The surface that the binder covers on this target, a DUF3244 domain-containing protein from Rikenellaceae, is made of strands and adjoining loops, with a helical stretch from the start of the chain alongside. It mixes acidic side chains with aromatic and other nonpolar ones. The binder is a helical minibinder of 65 residues.

Target sequence: MKKLLITLILMSVLPATLRGDDNIFREIEIRSVEATTRSLDTTPEASIYKDILSISFDASGICSFYIEDCFGATVYTGAFPANGMEYSYDLSGIGEGLLRLVIVNQRSEYEGYFNL

Starting binder sequence: DEEILFVYLKYLSAVISIEEGNKKEAEEKIKELNEMKRRAKSKEVKRTLRLFIVLLQIAFREFFN

Computed backbone of the complex, before any changes:
């Protein structure tokens, strides 16, 4: 049944994790689009695993995000609470190539680039 | 090193809860892993936790939806 397949898939992650293989799971470098204050601020954290985008932000309120292709067209949108937890989004079907992730908080805007 | 092993054991515990069909228990364990991620100081441990949480979220959706 599907239970055995799911278990085998989950157990197969161990060798890649132990070797520190970065090709499958890649962190997205996030930086502020606008000049930030001199105070210490947290930034969003984002990563890509195959077609799955994962985002977290240890702040407050609700963040929105969108993804732009290399022509500047928005190909995905979403929102998540900025509570430090990981939220994941399936990007399958939005196209290959260089993509721009933009995360918007109340007064702040962040960006990162990644490939699919 | 022992921190990574502890993280892996907690991950496997969550996998087992999903496999057993215990939805509430799986949700609680995924939440616990998220809290471990927020507290983690090592970049390697934090990265490992992020990966494990993503995998568990995928499996949870596949199994229960």
């Amino acid at each position: 049944m599907k239970k055995l397949l799911i278990t085998l898939i989950l157990m197969s992650v161990l060798p890649a994790t132990l070797r520190g293989d970065d090709n499958i799971f890649r962190e997205i470098e996030i930086r502020s689009v606008e000049a930030t204050t001199r105070s210490l601020d947290t930034t969003p954290e984002a990563s890509i695993y195959k077609d799955i985008l994962s985002i977290s932000f240890d702040a407050s309120g609700i963040c929105s995000f969108y993804i732009e292709d290399c022509f500047g067209a928005t190909v995905y949108t979403g929102a998540f609470p900025a509570n430090g937890m990981e939220y994941s989004y399936d990007l399958s079907g939005i196209g290959e190539g260089l993509l721009r992730l933009v995360i918007v908080n109340q007064r702040s805007e962040y960006e990162g680039y990644f490939n699919l | 090193d022992e921190e990574i092993l502890f993280v892996y054991l907690k991950y496997l515990s969550a996998v087992i809860s999903i496999e057993e069909g215990n939805k509430k228990e799986a949700e609680e364990k995924i939440k616990e892993l998220n809290e471990m991620k927020r507290r983690a100081k090592s970049k390697e441990v934090k990265r490992t936790l992020r990966l494990f949480i993503v995998l568990l979220q995928i499996a949870f959706r596949e199994f229960f939806n």

The binder's second helix lies against the target loop around G84, while its third helix runs past target F25, Y49 and E86. All structures and outcomes here are computed, not measured, and each effect reflects how a model rates one predicted interface against another. Every trial edits the binder and is compared with the reference, the best design up to that point, which is initially the starting sequence.

Trial 1 changes L to Y at position 55, in the third helix, and the result is a large predicted loss. In the reference, L55 rests against target Y49. With tyrosine, the model cannot place the binder with confidence, so there are no new contacts to inspect. Perhaps the space suits a compact aliphatic side chain better than a long, rigid ring. Leucine stays.

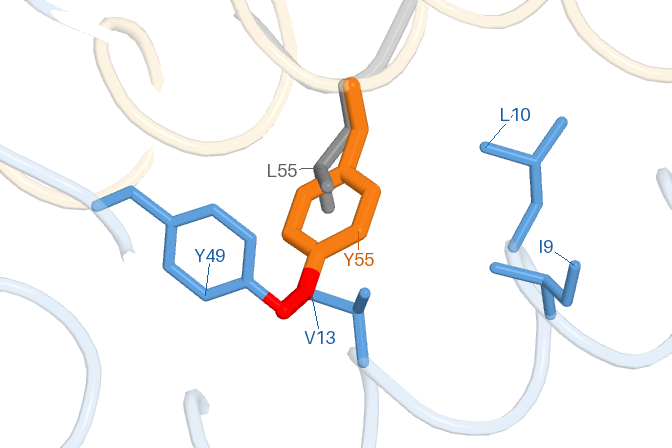
L to Y at position 55 near target I9, L10, V13 and Y49, with the old side chain gray, the new one orange and target residues blue. These views use one predicted model apiece and draw its polar contacts as dashes; the text follows the consensus of the predictions, so the two can differ.

In trial 2, K to L at position 37 makes the binder far less likely to bind, by the model. From the second helix, K37 forms a salt bridge with target E86, lies against that residue, and hydrogen bonds to target S56 and the G84 backbone. A leucine side chain can make none of these polar links, which plausibly explains why no reliable binding arrangement emerges. The edit is dropped.

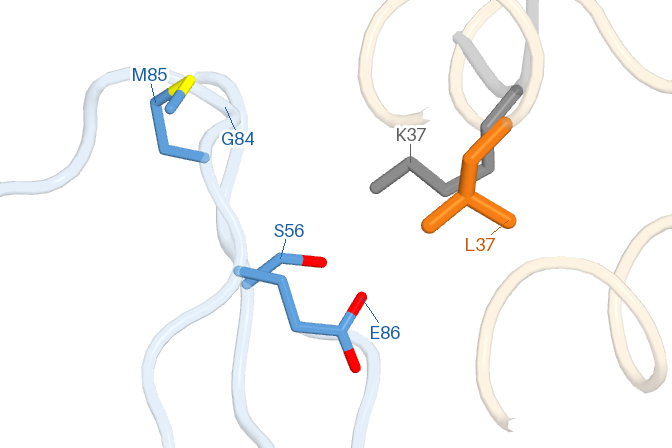
K to L at position 37, with target S56, G84, M85 and E86.

Trial 3, K to T at position 31, is predicted to be tolerated, with little change either way. This lysine is also in the second helix, but it only grazes target M85, as does threonine. The value of a lysine seems to depend on having partners within reach. An edit must improve on the reference to be kept, so K31 remains.

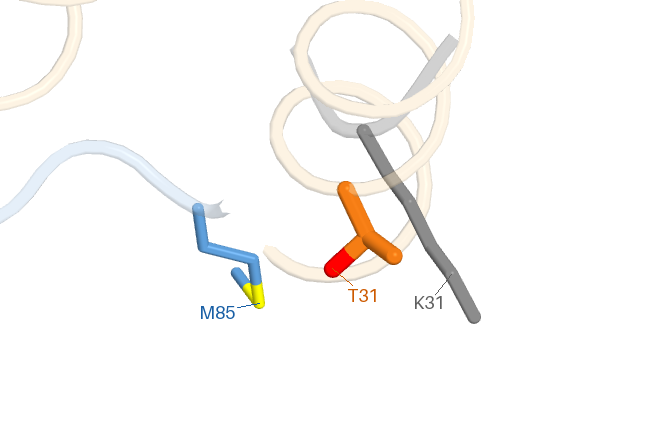
K to T at position 31, beside target M85.

Trial 4 combines I to V at position 53 with F to L at position 63, and the modelled interaction gets much weaker. Both sit in the third helix, where I53 leans on target E86 and F63 has no consistent target partner. The variant has no dependable placement. Shortening I53 could remove useful contact, while replacing F63 could disturb the binder's own packing, but the two effects cannot be separated. Neither edit is kept.

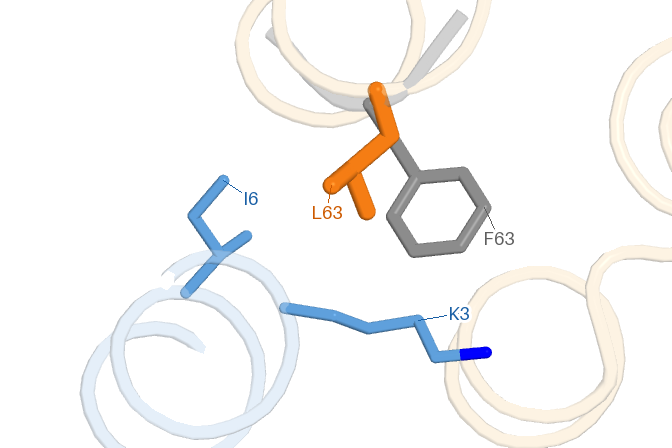
F to L at position 63, one of the two edits, with target K3 and I6.

Trial 5 pairs D to S at position 1 with Q to N at position 57, for a predicted gain. Position 1, at the binder's tip, makes no lasting target contact with either side chain. In the third helix, N57 keeps the hydrogen bonds that Q57 makes to target S88 and the E86 backbone. The contacts therefore leave the gain unexplained, and neither edit can take the credit alone. Both enter the reference.

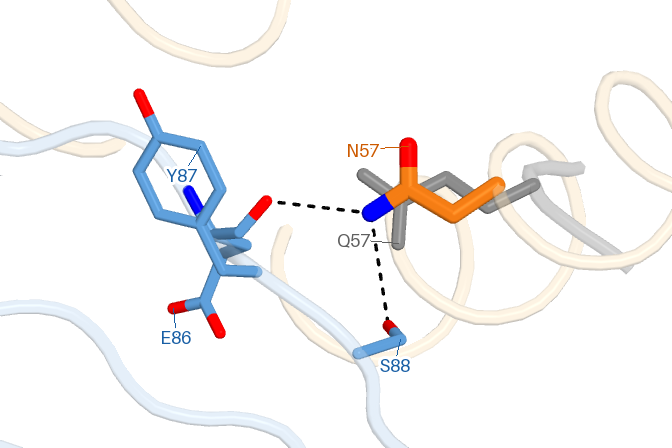
Q to N at position 57, one of the two edits, with target E86, Y87 and S88.

With R to Q at position 38, trial 6 leaves the modelled interaction about as strong as before. R38, in the second helix, forms a salt bridge with target D58 and sits against target G84. Glutamine gives up the charge pair but keeps the G84 contact, which suggests that this salt bridge is dispensable. The reference retains arginine.

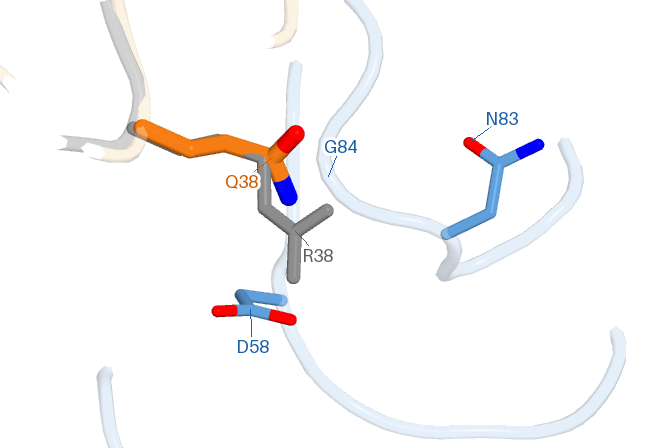
R to Q at position 38, with target D58, N83 and G84.

Trial 7 changes R to E at position 47 and is predicted to be severely damaging. R47, in the third helix, pairs with target D22, hydrogen bonds to the backbone of target F25 and lies against that residue. With glutamate, the model finds no convincing way to seat the binder. A negative charge is probably unwelcome beside this acidic loop, although the loss of arginine's contacts could be enough by itself. R47 stays.

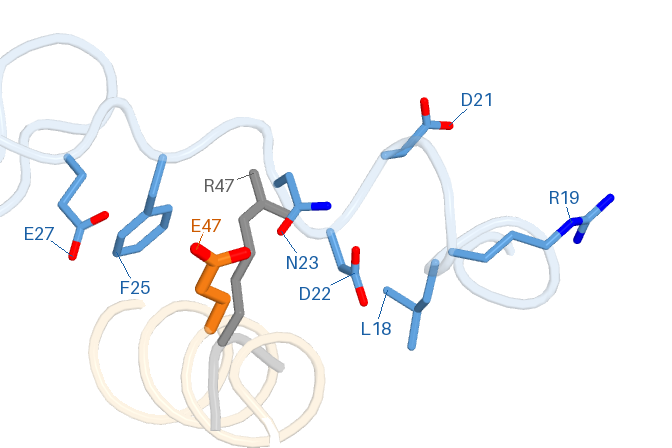
R to E at position 47, with target residues including D21, D22, F25 and E27.

In trial 8, V to A at position 15 brings no clear predicted gain or loss. Valine, in the first helix, brushes target I9, and alanine brushes target L10 instead. Such slight contact apparently contributes little, and the reference is unchanged.

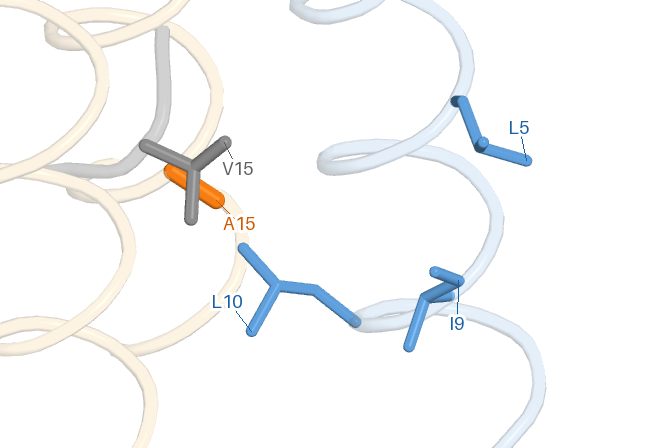
V to A at position 15, with target L5, I9 and L10.

Trial 9 tries L to W at position 55, and the binder becomes much less likely to bind, by the model. Tryptophan still meets target Y49, but three hydrogen bonds to the target backbone disappear: binder K37 to G84, R47 to F25 and N57 to E86. A bulky ring may shift the binder enough to break distant contacts, a reading that also fits the tyrosine result. Leucine is retained.

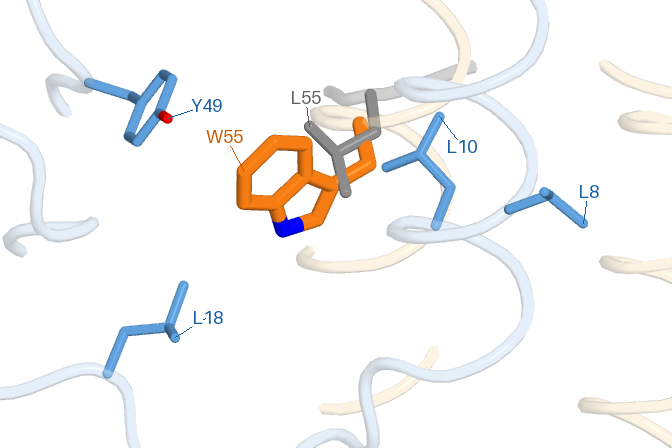
L to W at position 55, with target L8, L10, L18 and Y49.

For trial 10, R to A at position 47, the outcome is a large predicted loss. Alanine gives up the links to target D22 and F25 and only skims target E27, while binder L51 loses contact with target Y49. Since a small neutral residue fares badly too, repulsion need not be the whole story for glutamate. Arginine's own reach and bonding appear to matter, and it stays.

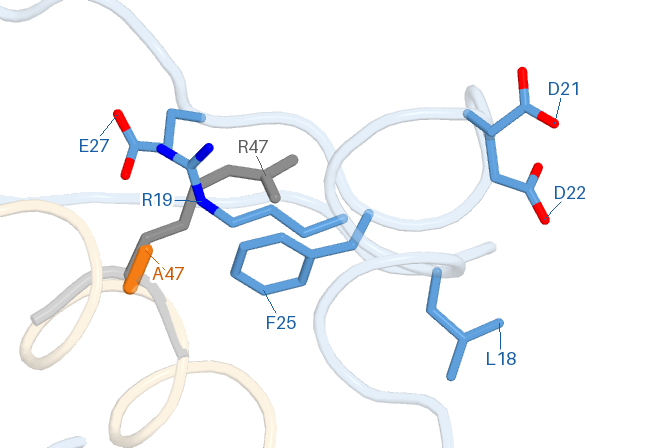
R to A at position 47, with target residues including R19, D22, F25 and E27.

Trial 11 changes K to R at position 46, which is predicted to be advantageous. From the third helix, lysine hardly reaches target E45, whereas arginine forms a salt bridge with it. The charge is the same, so the benefit probably comes from arginine's slightly longer reach and its broad guanidinium group, which is well shaped to meet a carboxylate. R46 joins the reference.

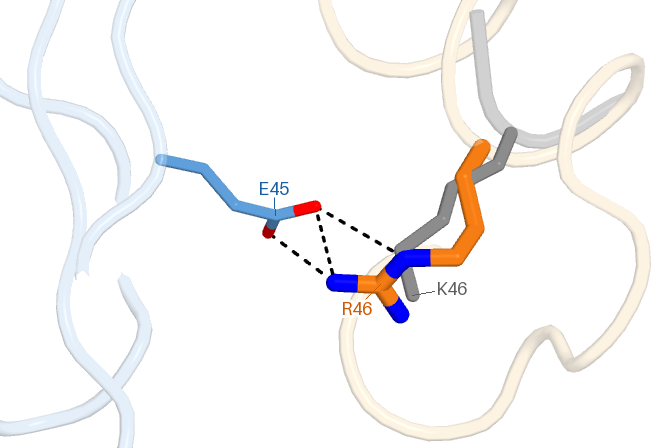
K to R at position 46, beside target E45.

In trial 12, R to H at position 38, the modelled interaction weakens sharply. Histidine touches target D58 without forming a salt bridge, and the contact with target G84 is gone. Glutamine also lacks the bridge yet is tolerated, so the likelier cause is that a short, stiff ring cannot lie along the loop as a flexible side chain can. The edit is discarded.

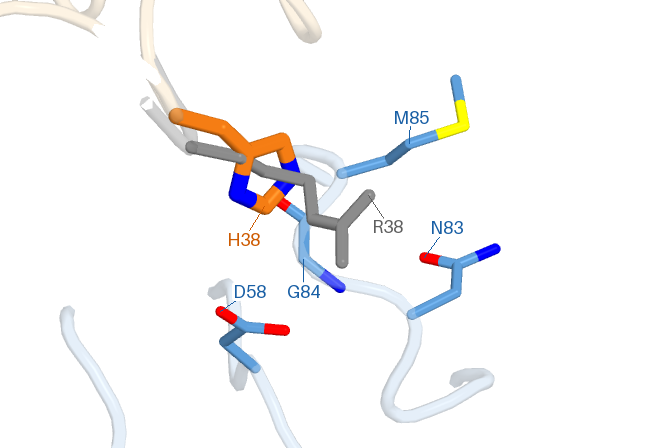
R to H at position 38, with target D58, N83, G84 and M85.

Trial 13, E to D at position 19, leaves the binder about as likely to bind, by the model. In the current reference this first-helix glutamate lies against target I6, while aspartate meets target M1. Changing partners with so little effect suggests a loose association with the start of the target chain. E19 remains.

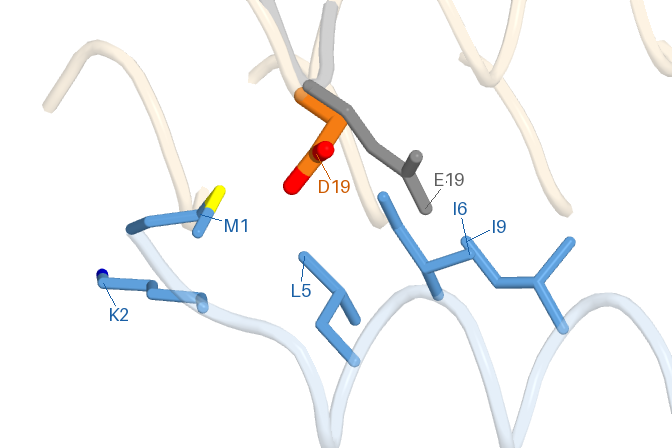
E to D at position 19, with target M1, K2, L5, I6 and I9.

Trial 14 changes L to K at position 51 and gives a predicted loss. L51, in the third helix, contacts both target F25 and Y49, but lysine keeps only F25. Binder V54 also loses Y49, and R47 loses its hydrogen bond to the F25 backbone, though binder F63 gains contact with target I6. A charged tip seems poorly suited to this aromatic patch, and the edit is not kept.

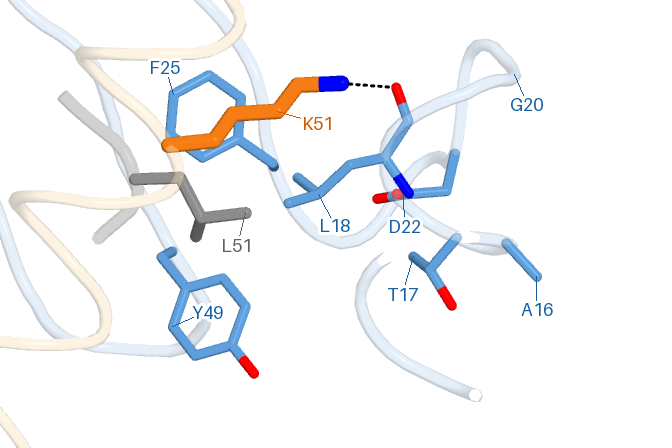
L to K at position 51, with target residues including L18, D22, F25 and Y49.

In trial 15, R to Q at position 46 is predicted to be highly damaging. The salt bridge with target E45 vanishes, and glutamine finds no stable partner. Binder R50 gains contact with target F25, evidently without making up the difference. Unlike position 38, where the same substitution is tolerated, this site appears to need its positive charge. Arginine is kept.

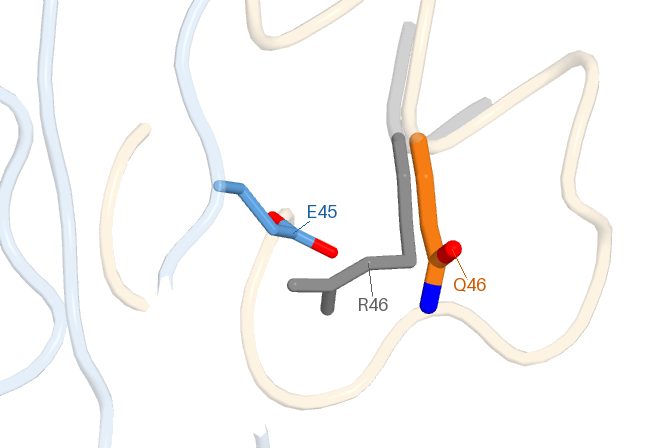
R to Q at position 46, beside target E45.

Trial 16 changes R to E at position 46, and again the modelled interaction gets far weaker. A negative charge now sits close to target E45 in place of the salt bridge. Binder K37 loses its own bridge to E45, present in this reference, and its hydrogen bond to target S56, while R50 again picks up target F25. Repulsion may contribute, but the glutamine result suggests that losing the attraction is already costly. The reference stands.

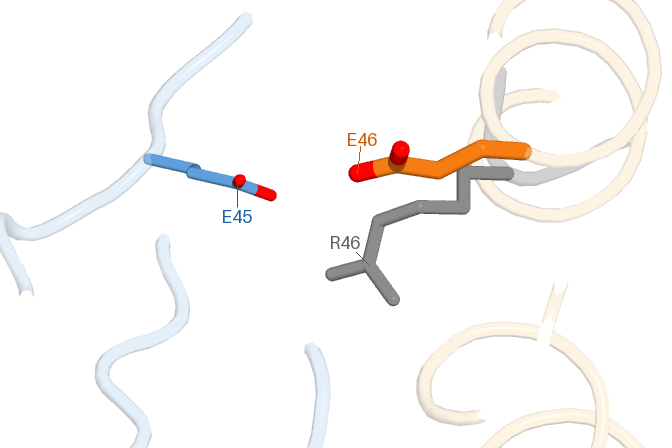
R to E at position 46, beside target E45.

With L to F at position 51, trial 17 yields a predicted gain. Phenylalanine keeps the contacts with target F25 and Y49 and also reaches target L18. Binder R61 gains a hydrogen bond to the target S88 backbone, and R50 meets F25, though that contact also appears in losing variants. The larger nonpolar ring probably fills this patch more completely, in contrast to the aromatics tried at position 55. F51 is carried into the reference.

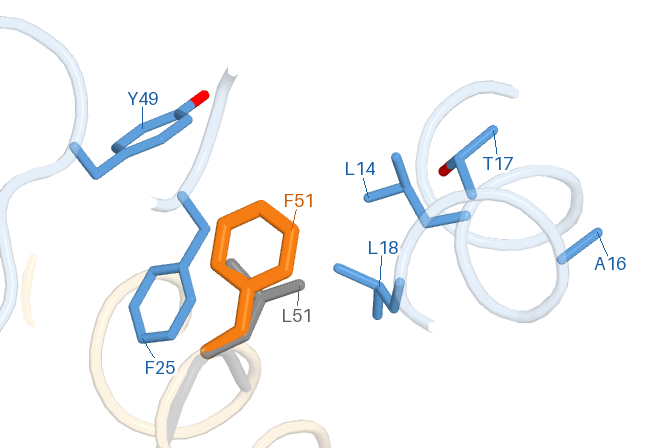
L to F at position 51, with target residues including L18, F25 and Y49.

Trial 18, E to Q at position 19, is predicted to be roughly neutral. Glutamate now makes only glancing contact with target L4, whereas glutamine settles against target T7, and binder R50 gains a salt bridge with target E45. Added contacts do not always improve a prediction. Neither shortening this side chain nor removing its charge matters much, and E19 stays.

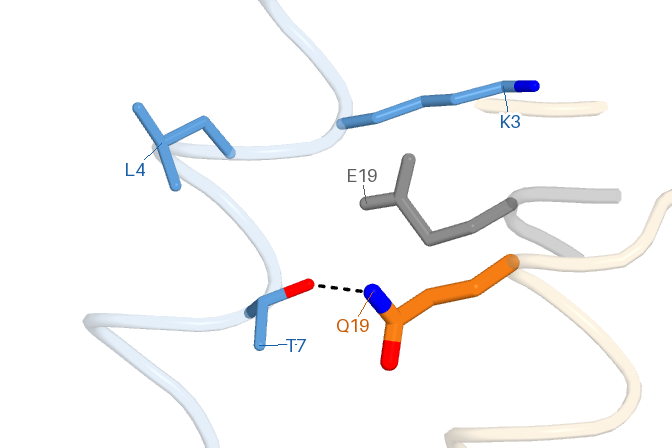
E to Q at position 19, with target K3, L4 and T7.

The best design overall comes from trial 17 and carries four edits: D to S at position 1, K to R at position 46, L to F at position 51 and Q to N at position 57. The model is confident in its interface and rates it far more likely to bind than the starting design.

Final binder sequence: SEEILFVYLKYLSAVISIEEGNKKEAEEKIKELNEMKRRAKSKEVRRTLRFFIVLLNIAFREFFN

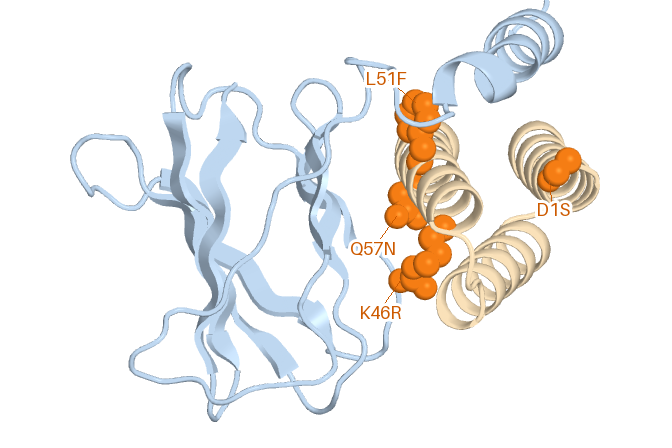
The whole final complex, with the target pale blue, the binder pale orange and side chains that differ from the start shown as orange spheres.

For this target, the predictions favor long, positively charged binder side chains facing the acidic and polar surface. Lysine at 37 engages target E86, S56 and G84, and arginine at 46 pairs with target E45. Arginine at 47 holds the target loop at D22 and F25, through backbone hydrogen bonds and packing in the final model. Position 38 accepts arginine or glutamine, both flexible enough to lie against target G84.

Around target Y49, the predictions favor nonpolar side chains sized to each site: phenylalanine at 51, spanning target L18, F25 and Y49, and leucine at 55. Binder V54 and I58 add to this patch, while N34, R50, I53, N57 and R61 contact target E86 or S88, though none of these is tested alone. Positions 15, 19 and 31 tolerate the changes tried. What the predictions disfavor is removing the positive charge at 37, 46 or 47, reversing it at 46 or 47, histidine at 38, lysine at 51, tyrosine or tryptophan at 55, and the combination of valine at 53 with leucine at 63.